Target, a YbjN domain-containing protein from Polyangiaceae (the sequence may be one domain of it): MARPRSVYERQQRGVTTLDPRCDAVPNPPPMDLATLKSWIDGLGYRADIENASTLRVRPREEGVAAFPPFFIQHAEGWVVLSMLDVLGSDAKLVSELPVHLLEANRDMRLAKFAFDEHDQPLLCAELPTESLDQAELADAVERLIQYSATYRRIITGVIALPRPTSG
Starting design, a minibinder of 71 residues: SDEEWEEFRRELFRLLLALKREVEKAKNKEEREKVYEKYKEEYSPIAKAAGADLEAAEKFFDDNFEFFLSR

The binding site on the target is formed by two helices and the loops beside them. One helix presents Glu96, Val99, His100, Glu103 and Asp107, so much of its face is acidic. The other presents Thr150, Tyr151, Arg153, Ile154, Ile155, Gly157 and Val158, a largely nonpolar strip, and runs on into a loop containing Leu161, Pro162, Arg163 and Pro164.

The binder meets this surface with its helices 1 and 3. In the starting design, Arg9, Arg14 and Arg21 of helix 1 paired with the target's Glu96, Glu103 and Asp107, while Trp5, Phe8, Phe13 and Leu16 covered nonpolar ground. Helix 3 added Phe60, Phe67 and Phe68.

The structures here are models, and every verdict of better or worse comes from computed predictions about the interface, not from measured affinities. Whether any of these designs truly binds is unknown. Each trial was compared with the parent sequence, meaning the best design up to that point; the starting design was the first parent.

Trial 1: Ala56Gly and Phe68Tyr

Both replacements fell on helix 3 of the binder. Ala56 had packed against the target's Pro162, and Phe68 against its Ile154. Within the binder, the combined Ala56Gly and Phe68Tyr change was predicted to decrease its affinity for the target, so the parent sequence stayed as it was. Gly56 kept only a faint contact with Leu161, while Tyr68 touched Thr150 and Ile154. Glycine has no side chain to fill space, which may have contributed, but the trial cannot separate the two replacements.

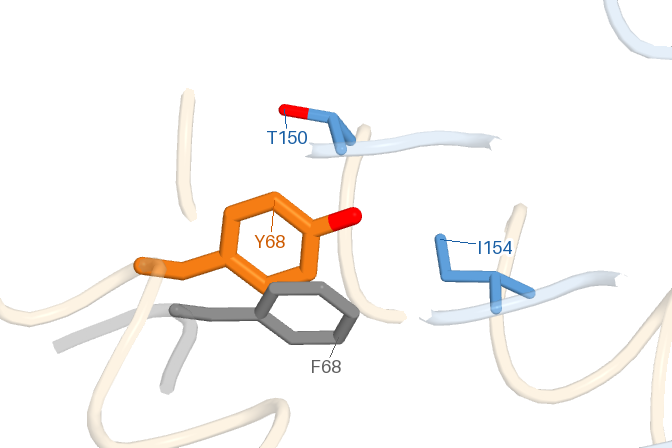
Phe68Tyr in close-up, with the old side chain in gray, the new one in orange, and the target's Thr150 and Ile154 in blue. Here and below, any dashes link polar atoms that lie close in one sampled model; some don't hold up in repeat predictions, and the text doesn't count them.

Trial 2: Arg9Leu

Arg9, on helix 1, had formed a salt bridge with the target's Glu96 and packed on Val158. The Arg9Leu variant was built from the parent sequence. Toward the target, it was predicted to be the weaker binder, and it was set aside. Leu9 still packed on Val158 but could not pair with Glu96. The binder's neighboring Arg10 took up a salt bridge with that glutamate instead, giving up its packing there. The likely cost was the loss of a positive charge beside an acidic patch, which the neighbor seems not to have made good.

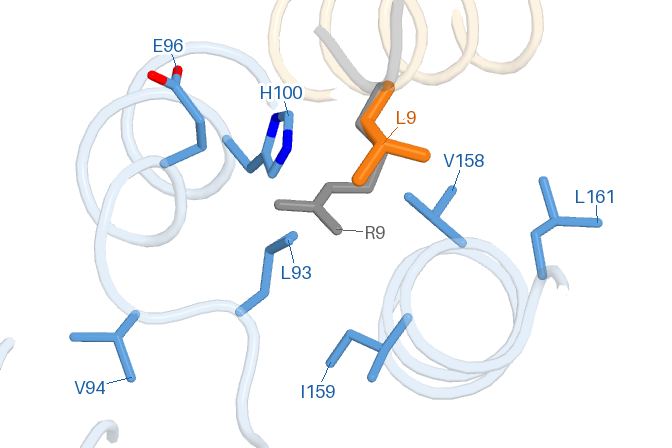
Arg9Leu in close-up, with the target's Glu96 and Val158 among the residues drawn.

Trial 3: Asp63Tyr

Asp63, on helix 3, had made only marginal contact with the target's Arg153. Given Asp63Tyr, the variant was expected to fall short of the parent sequence in binding the target, and the parent was kept. Tyr63 also made only marginal contact with Arg153, so the contacts do not explain the result. The replacement did remove a negative charge from the neighborhood of a positive one, which may have played a part.

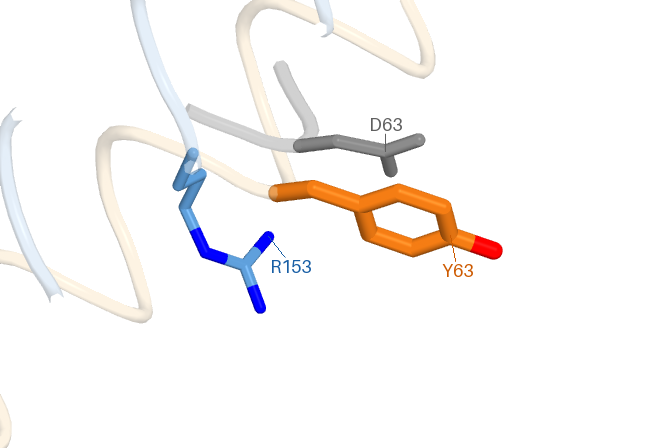
Asp63Tyr in close-up, with the target's Arg153.

Trial 4: Phe67Tyr

Phe67, near the end of helix 3, had packed on the target's Thr150 and Arg153. Within the binder, the Phe67Tyr change was predicted not to alter its affinity for the target appreciably, and the parent sequence was retained. Tyr67 packed on the same two residues. The two side chains share an aromatic ring and differ by one hydroxyl, so this position probably depends more on the ring than on that polar group.

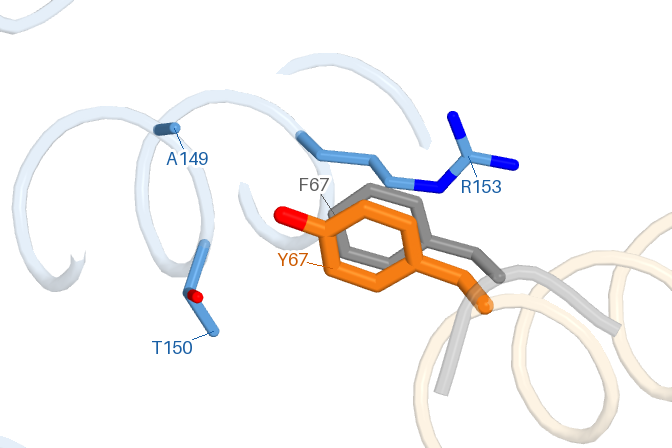
Phe67Tyr in close-up, with the target's Ala149, Thr150 and Arg153.

Trial 5: Asp2Trp

Asp2, at the start of helix 1, had formed a salt bridge with the target's Arg163. The Asp2Trp variant was built from the parent sequence. Toward the target, it was predicted to be the weaker binder, and it was not carried forward. Trp2 packed on Arg163 but had no charge with which to pair. Here the opposite charge was probably worth more than the larger surface of the aromatic ring.

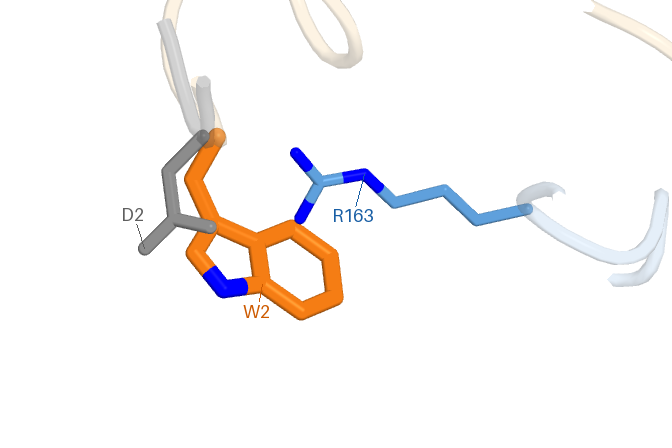
Asp2Trp in close-up, with the target's Arg163.

Trial 6: Phe60His

Phe60, on helix 3, had packed on the target's Gly157, Val158 and Leu161. Given Phe60His, the variant was expected to fall far short of the parent sequence in binding the target, which therefore stood. The His60 side chain formed a hydrogen bond to the backbone of Gly157 and still packed on Gly157 and Leu161, but contact with Val158 was gone. Elsewhere, the binder's Phe67 reached Ala149, while Glu6 lost its contacts with Ser95 and Glu96. A smaller, more polar ring is probably a poor match for this nonpolar patch, and the new hydrogen bond did not appear to compensate.

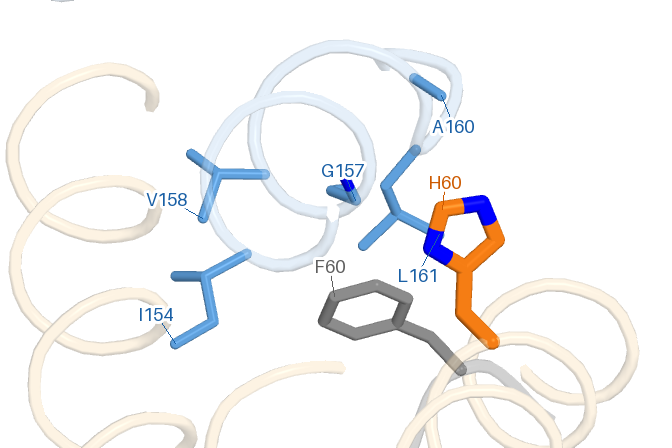
Phe60His in close-up, with the target's Gly157, Val158 and Leu161 among the residues drawn.

Trial 7: Glu6Asp and Phe67Val

Glu6, on helix 1, had made a hydrogen bond to the target's Ser95 and packed on Glu96, although its own negative charge lay close to that of Glu96. Phe67, on helix 3, had packed on Thr150 and Arg153. Within the binder, the combined Glu6Asp and Phe67Val change was predicted to decrease its affinity for the target by a wide margin, and the parent sequence was kept. Asp6 lost the hydrogen bond yet stayed close to Glu96 with the same charge. Val67 touched Arg153 but no longer Thr150. The salt bridge to Glu96 also passed from the binder's Arg9 to Arg10. Both replacements shortened a side chain, and both may have contributed; the trial does not divide the loss between them.

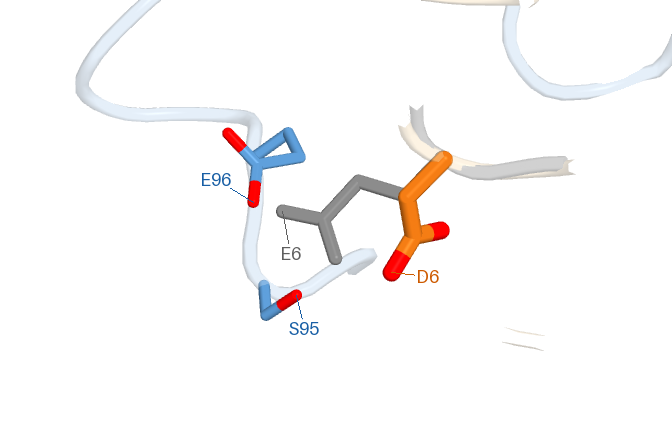
Glu6Asp in close-up, with the target's Ser95 and Glu96.

Trial 8: Phe13Leu

Phe13, in the middle of helix 1, had packed on the target's His100, Glu103, Ile154 and Ile155, bridging its two helices. The Phe13Leu variant was built from the parent sequence. Toward the target, it was predicted to be the weaker binder, and it was dropped. Leu13 kept His100 and Ile155 but lost Glu103 and Ile154. The binder's Glu6 and Arg9 also lost their contacts with Glu96. Leucine is nonpolar too, so the probable shortfall was in size: it fills less space than phenylalanine.

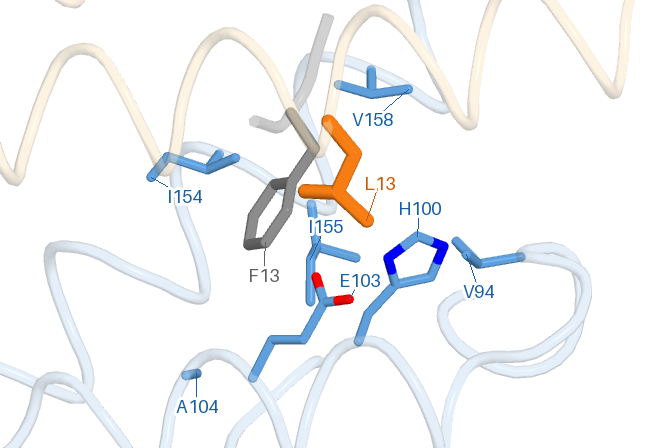
Phe13Leu in close-up, with the target's His100, Glu103, Ile154 and Ile155 among the residues drawn.

Trial 9: Glu6Ile

This trial returned to Glu6, with its hydrogen bond to the target's Ser95 and its like charge near Glu96. Given Glu6Ile, the variant was expected to surpass the parent sequence in binding the target. It became the new parent, so Ile6 was present in the trials that followed unless replaced. Ile6 packed on Glu96 and gave up the hydrogen bond to Ser95. The likely benefit was the removal of one negative charge from beside another, which outweighed the lost hydrogen bond in the prediction.

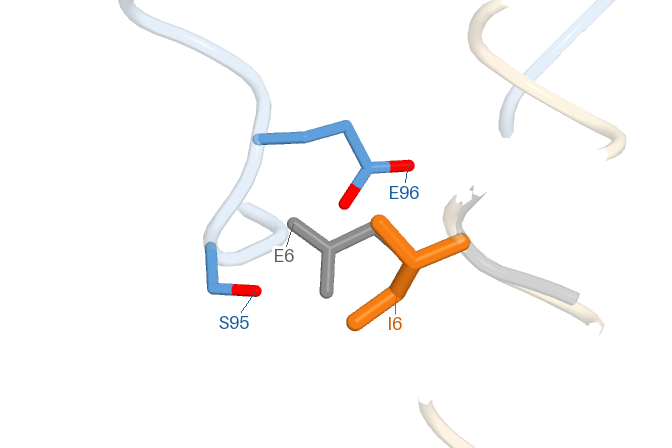
Glu6Ile in close-up, with the target's Ser95 and Glu96.

Trial 10: Trp5Tyr

Trp5, on helix 1, had packed on the target's Pro162, Arg163 and Pro164. Within the binder, the Trp5Tyr change was predicted to decrease its affinity for the target, and the parent sequence with Ile6 was retained. The Tyr5 side chain gained a hydrogen bond to the backbone of Leu161 and still packed on Arg163 and Pro164, but it lost Pro162. The smaller ring probably covered this proline-rich loop less fully.

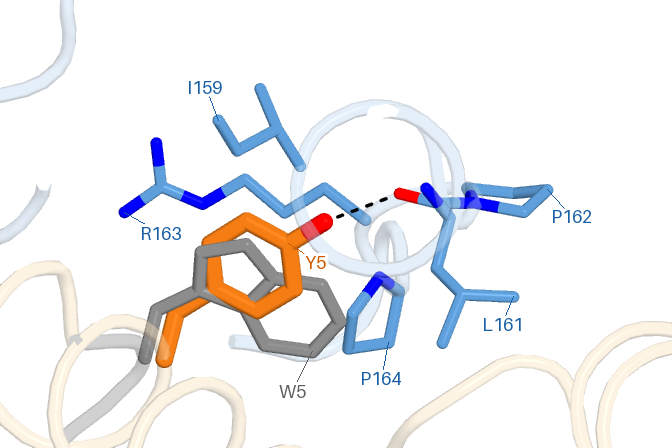
Trp5Tyr in close-up, with the target's Leu161, Pro162, Arg163 and Pro164 among the residues drawn.

Trial 11: Asn64Leu and Phe67Tyr

Asn64, on helix 3, had made only marginal contact with the target's Arg153 and Ile154. Phe67 had packed on Thr150 and Arg153. The Asn64Leu and Phe67Tyr variant was built from the parent sequence. Toward the target, it was predicted to be the stronger binder by a large margin, and it became the new parent, now carrying Ile6, Leu64 and Tyr67. Leu64 packed on Arg153 and Ile154, and Tyr67 kept the contacts of Phe67. Elsewhere, the binder's Lys20 packed on Tyr151, and Leu12 lost Val158. Phe67Tyr alone had made no predicted difference in Trial 4, so the nonpolar Leu64 beside Ile154 is the likelier source of the gain. That earlier test used a different parent, however, and Leu64 was never tried alone.

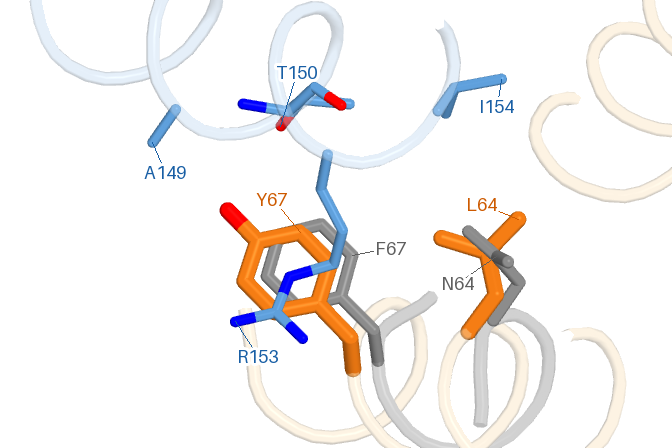
Asn64Leu and Phe67Tyr in close-up, with the target's Thr150, Arg153 and Ile154 among the residues drawn.

Trial 12: Ile6Arg and Tyr67Phe

Ile6 had packed on the target's Glu96, and Tyr67 on Thr150 and Arg153. Given Ile6Arg and Tyr67Phe, the variant was expected to fall short of the parent sequence in binding the target, and the parent was kept. Arg6 packed on Glu96 without forming a salt bridge, while Phe67 added Ala149 to the contacts of Tyr67. The binder's Trp5 and Leu12 also gained contacts, with Leu161 and Val158. These contacts do not account for the loss, and the trial does not show which replacement caused it.

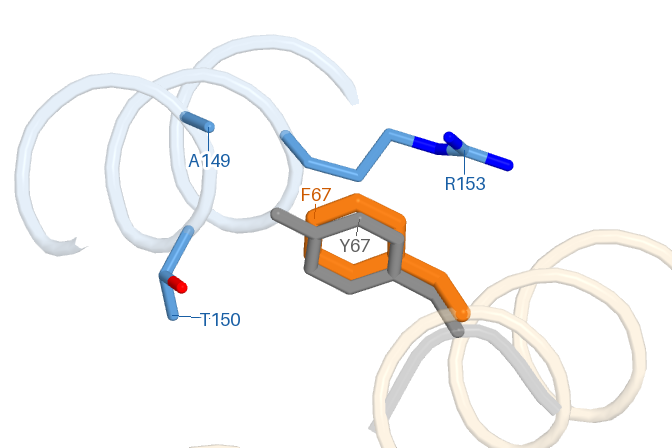
Tyr67Phe in close-up, with the target's Ala149, Thr150 and Arg153.

Trial 13: Gly51Asn

Gly51, in a loop of the binder, had made only marginal contact with the target's Pro164. Within the binder, the Gly51Asn change was predicted not to alter its affinity for the target appreciably, so the parent sequence was unchanged. Asn51 did pack on Pro164. A polar side chain against a proline probably adds little, even when the two touch.

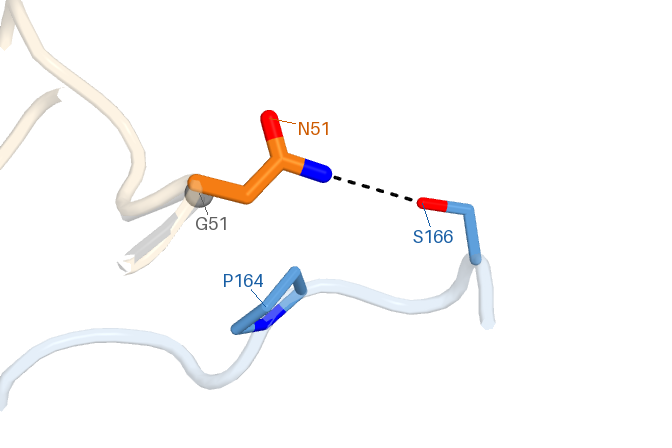
Gly51Asn in close-up, with the target's Pro164 and Ser166.

Trial 14: Phe8Met and Leu17Tyr

Both replacements fell on helix 1. Phe8 had packed on the target's Leu161, and Leu17 on Glu103 and Tyr151. The Phe8Met and Leu17Tyr variant was built from the parent sequence. Toward the target, it was predicted to be the weaker binder by a large margin, and it was rejected. Met8 moved its packing to Pro164. The Tyr17 side chain formed a hydrogen bond to the backbone of His100 and packed on Glu103, Ala104, Tyr151 and Ile154. Meanwhile, the binder's Ser1 lost a backbone hydrogen bond to Arg163, Arg10 lost its packing on Glu96, and Phe13 lost Glu103. The bulkier Tyr17 may have disturbed its surroundings despite its new contacts, but Phe8Met could equally be responsible.

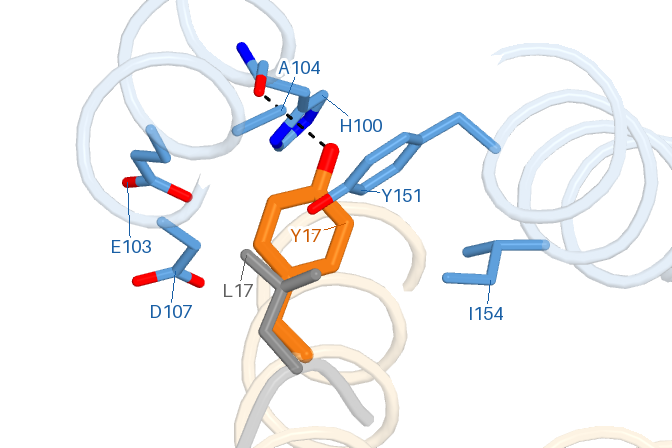
Leu17Tyr in close-up, with the target's His100, Glu103, Ala104, Tyr151 and Ile154 among the residues drawn.

Trial 15: Arg71Gln

Arg71, the last residue of the binder, had made only marginal contact with the target's Gln146. Given Arg71Gln, the variant was expected to equal the parent sequence in binding the target, and the parent was retained. Gln71 formed a hydrogen bond to Gln146. A single polar contact at the end of the chain probably counts for little.

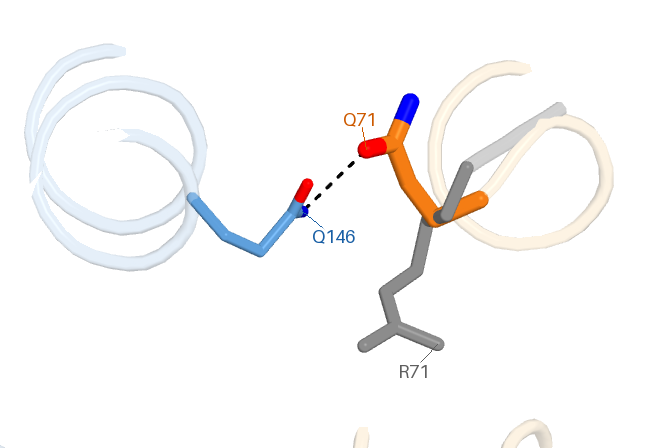
Arg71Gln in close-up, with the target's Gln146.

Trial 16: Phe68Lys

Phe68, on helix 3, had packed on the target's Ile154. Within the binder, the Phe68Lys change was predicted to decrease its affinity for the target by a wide margin, and the parent sequence stood. Lys68 made only a faint contact with Thr150 and none with Ile154. The binder's Tyr67 also lost Thr150, while Trp5 and Leu12 gained contacts with Leu161 and Val158. A charged side chain is probably a poor substitute for an aromatic one beside isoleucine.

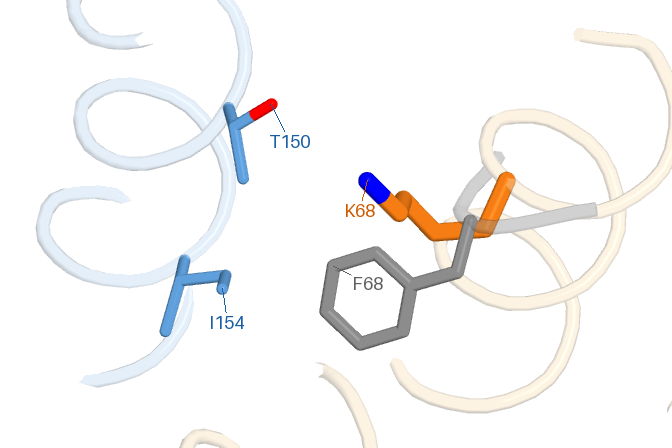
Phe68Lys in close-up, with the target's Thr150 and Ile154.

Trial 17: Gly51Asn and Arg71Gln

This trial combined two replacements already seen singly, at positions where the parent's Gly51 and Arg71 had only marginal contact with the target's Pro164 and Gln146. The Gly51Asn and Arg71Gln variant was built from the parent sequence. Toward the target, it was predicted to be neither stronger nor weaker, and it was not carried forward. Asn51 again packed on Pro164, and Gln71 again formed a hydrogen bond to Gln146. Both contacts probably lie where the interface gains little from polar additions.

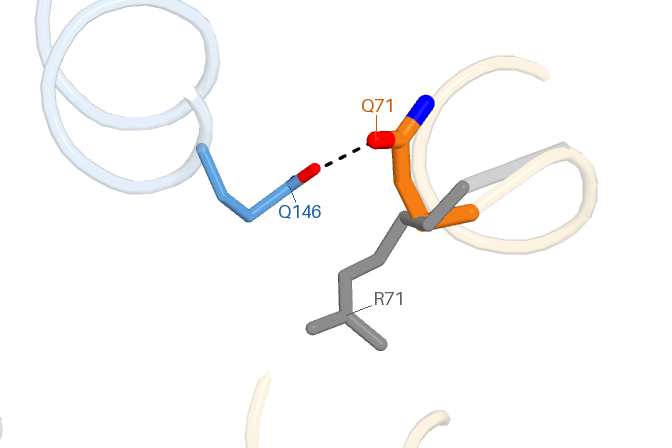
Arg71Gln, from the paired variant, in close-up with the target's Gln146.

Trial 18: Trp5Tyr and Lys29Pro

Trp5 had packed on the target's Pro162, Arg163 and Pro164. Lys29, on helix 2, had no steady contact with the target. Given Trp5Tyr and Lys29Pro, the variant was expected to equal the parent sequence in binding the target, which was kept. This time Tyr5 packed on all three loop residues, and its side chain formed a hydrogen bond to the backbone of Leu161. Pro29 touched nothing on the target. The binder's Phe8 shifted from Leu161 to Pro164, Leu12 gained Val158 and Leu161, and contacts made by Ser1 and Phe13 were lost. Keeping Pro162 may explain why Tyr5 fared better here than in Trial 10, though the parent and the accompanying replacement also differed.

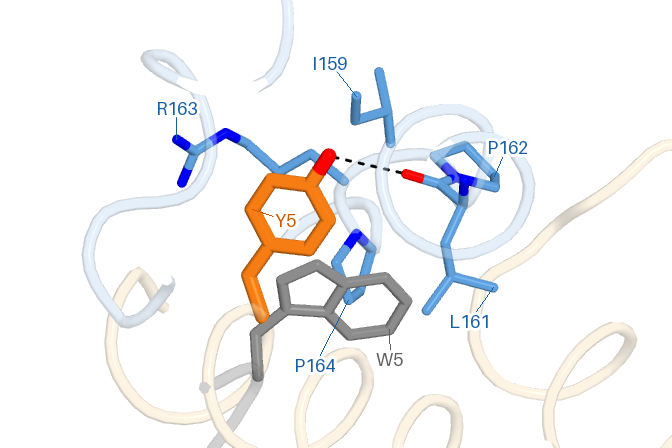
Trp5Tyr in close-up, with the target's Leu161, Pro162, Arg163 and Pro164 among the residues drawn.

Trial 19: Asn28Thr

Asn28, in a loop of the binder, had no steady contact with the target. Within the binder, the Asn28Thr change was predicted not to alter its affinity for the target appreciably, and the parent sequence remained in place. Thr28 had no steady contact either. A swap between two small, polar residues away from the interface would be expected to matter little.

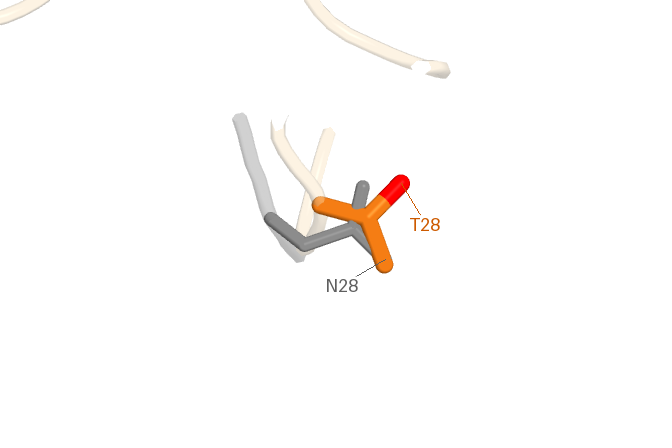
Asn28Thr in close-up, with no target residue near enough to be drawn.

The best design

The parent sequence left standing was the overall best. It differed from the starting design by Glu6Ile, Asn64Leu and Phe67Tyr, and was predicted to be a far stronger binder.

Best design: SDEEWIEFRRELFRLLLALKREVEKAKNKEEREKVYEKYKEEYSPIAKAAGADLEAAEKFFDDLFEYFLSR

In its model, the binder's Arg9 and Arg14 paired with the target's Glu96 and Glu103, and Lys20 and Arg21 both paired with Asp107. Ile6 packed on Glu96, while Leu64 and Phe68 met Ile154.

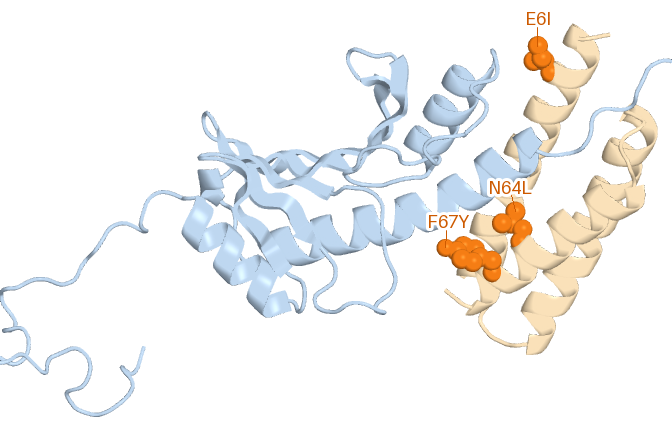
The whole complex, with the target in pale blue, the binder in pale orange, and the side chains that differ from the starting design as orange spheres.

What this target favors in a binder

The predictions favor large nonpolar side chains against the target's nonpolar strip. Phe13 and Phe60 should stay phenylalanine, since leucine at the first and histidine at the second were both predicted to weaken binding. Phe68 also belongs here: lysine was strongly disfavored, and tyrosine did poorly, though only alongside Ala56Gly. Position 64 appears to want leucine, with the caution that it was tested only together with Tyr67. Position 67 accepts phenylalanine or tyrosine; valine appeared only in a poor pair.

The acidic helix calls for positive charge at the right places. Arg9 is best kept, and Arg14, Lys20 and Arg21 make similar pairings, though they were never varied. At position 6, close to Glu96, isoleucine was preferred to glutamate. Aspartate and arginine there appeared only in losing pairs, so the evidence against them is weaker. At the other end of the site, Asp2 suits the positive Arg163 better than tryptophan does.

Trp5 is the safer choice over the proline-rich loop, since tyrosine was predicted to be worse alone and merely equal alongside Lys29Pro. Phe8 and Leu17 are best left alone, because changing them together was costly. Asp63 is also best kept, even though its contacts do not show why.

Replacements at positions 28, 51 and 71 made no predicted difference, so effort is better spent elsewhere. What the predictions warn against most clearly is trading a buried aromatic side chain for a polar or charged one, or giving up a well-placed charge for nonpolar bulk. A new hydrogen bond did not reliably repay the loss of a good nonpolar fit.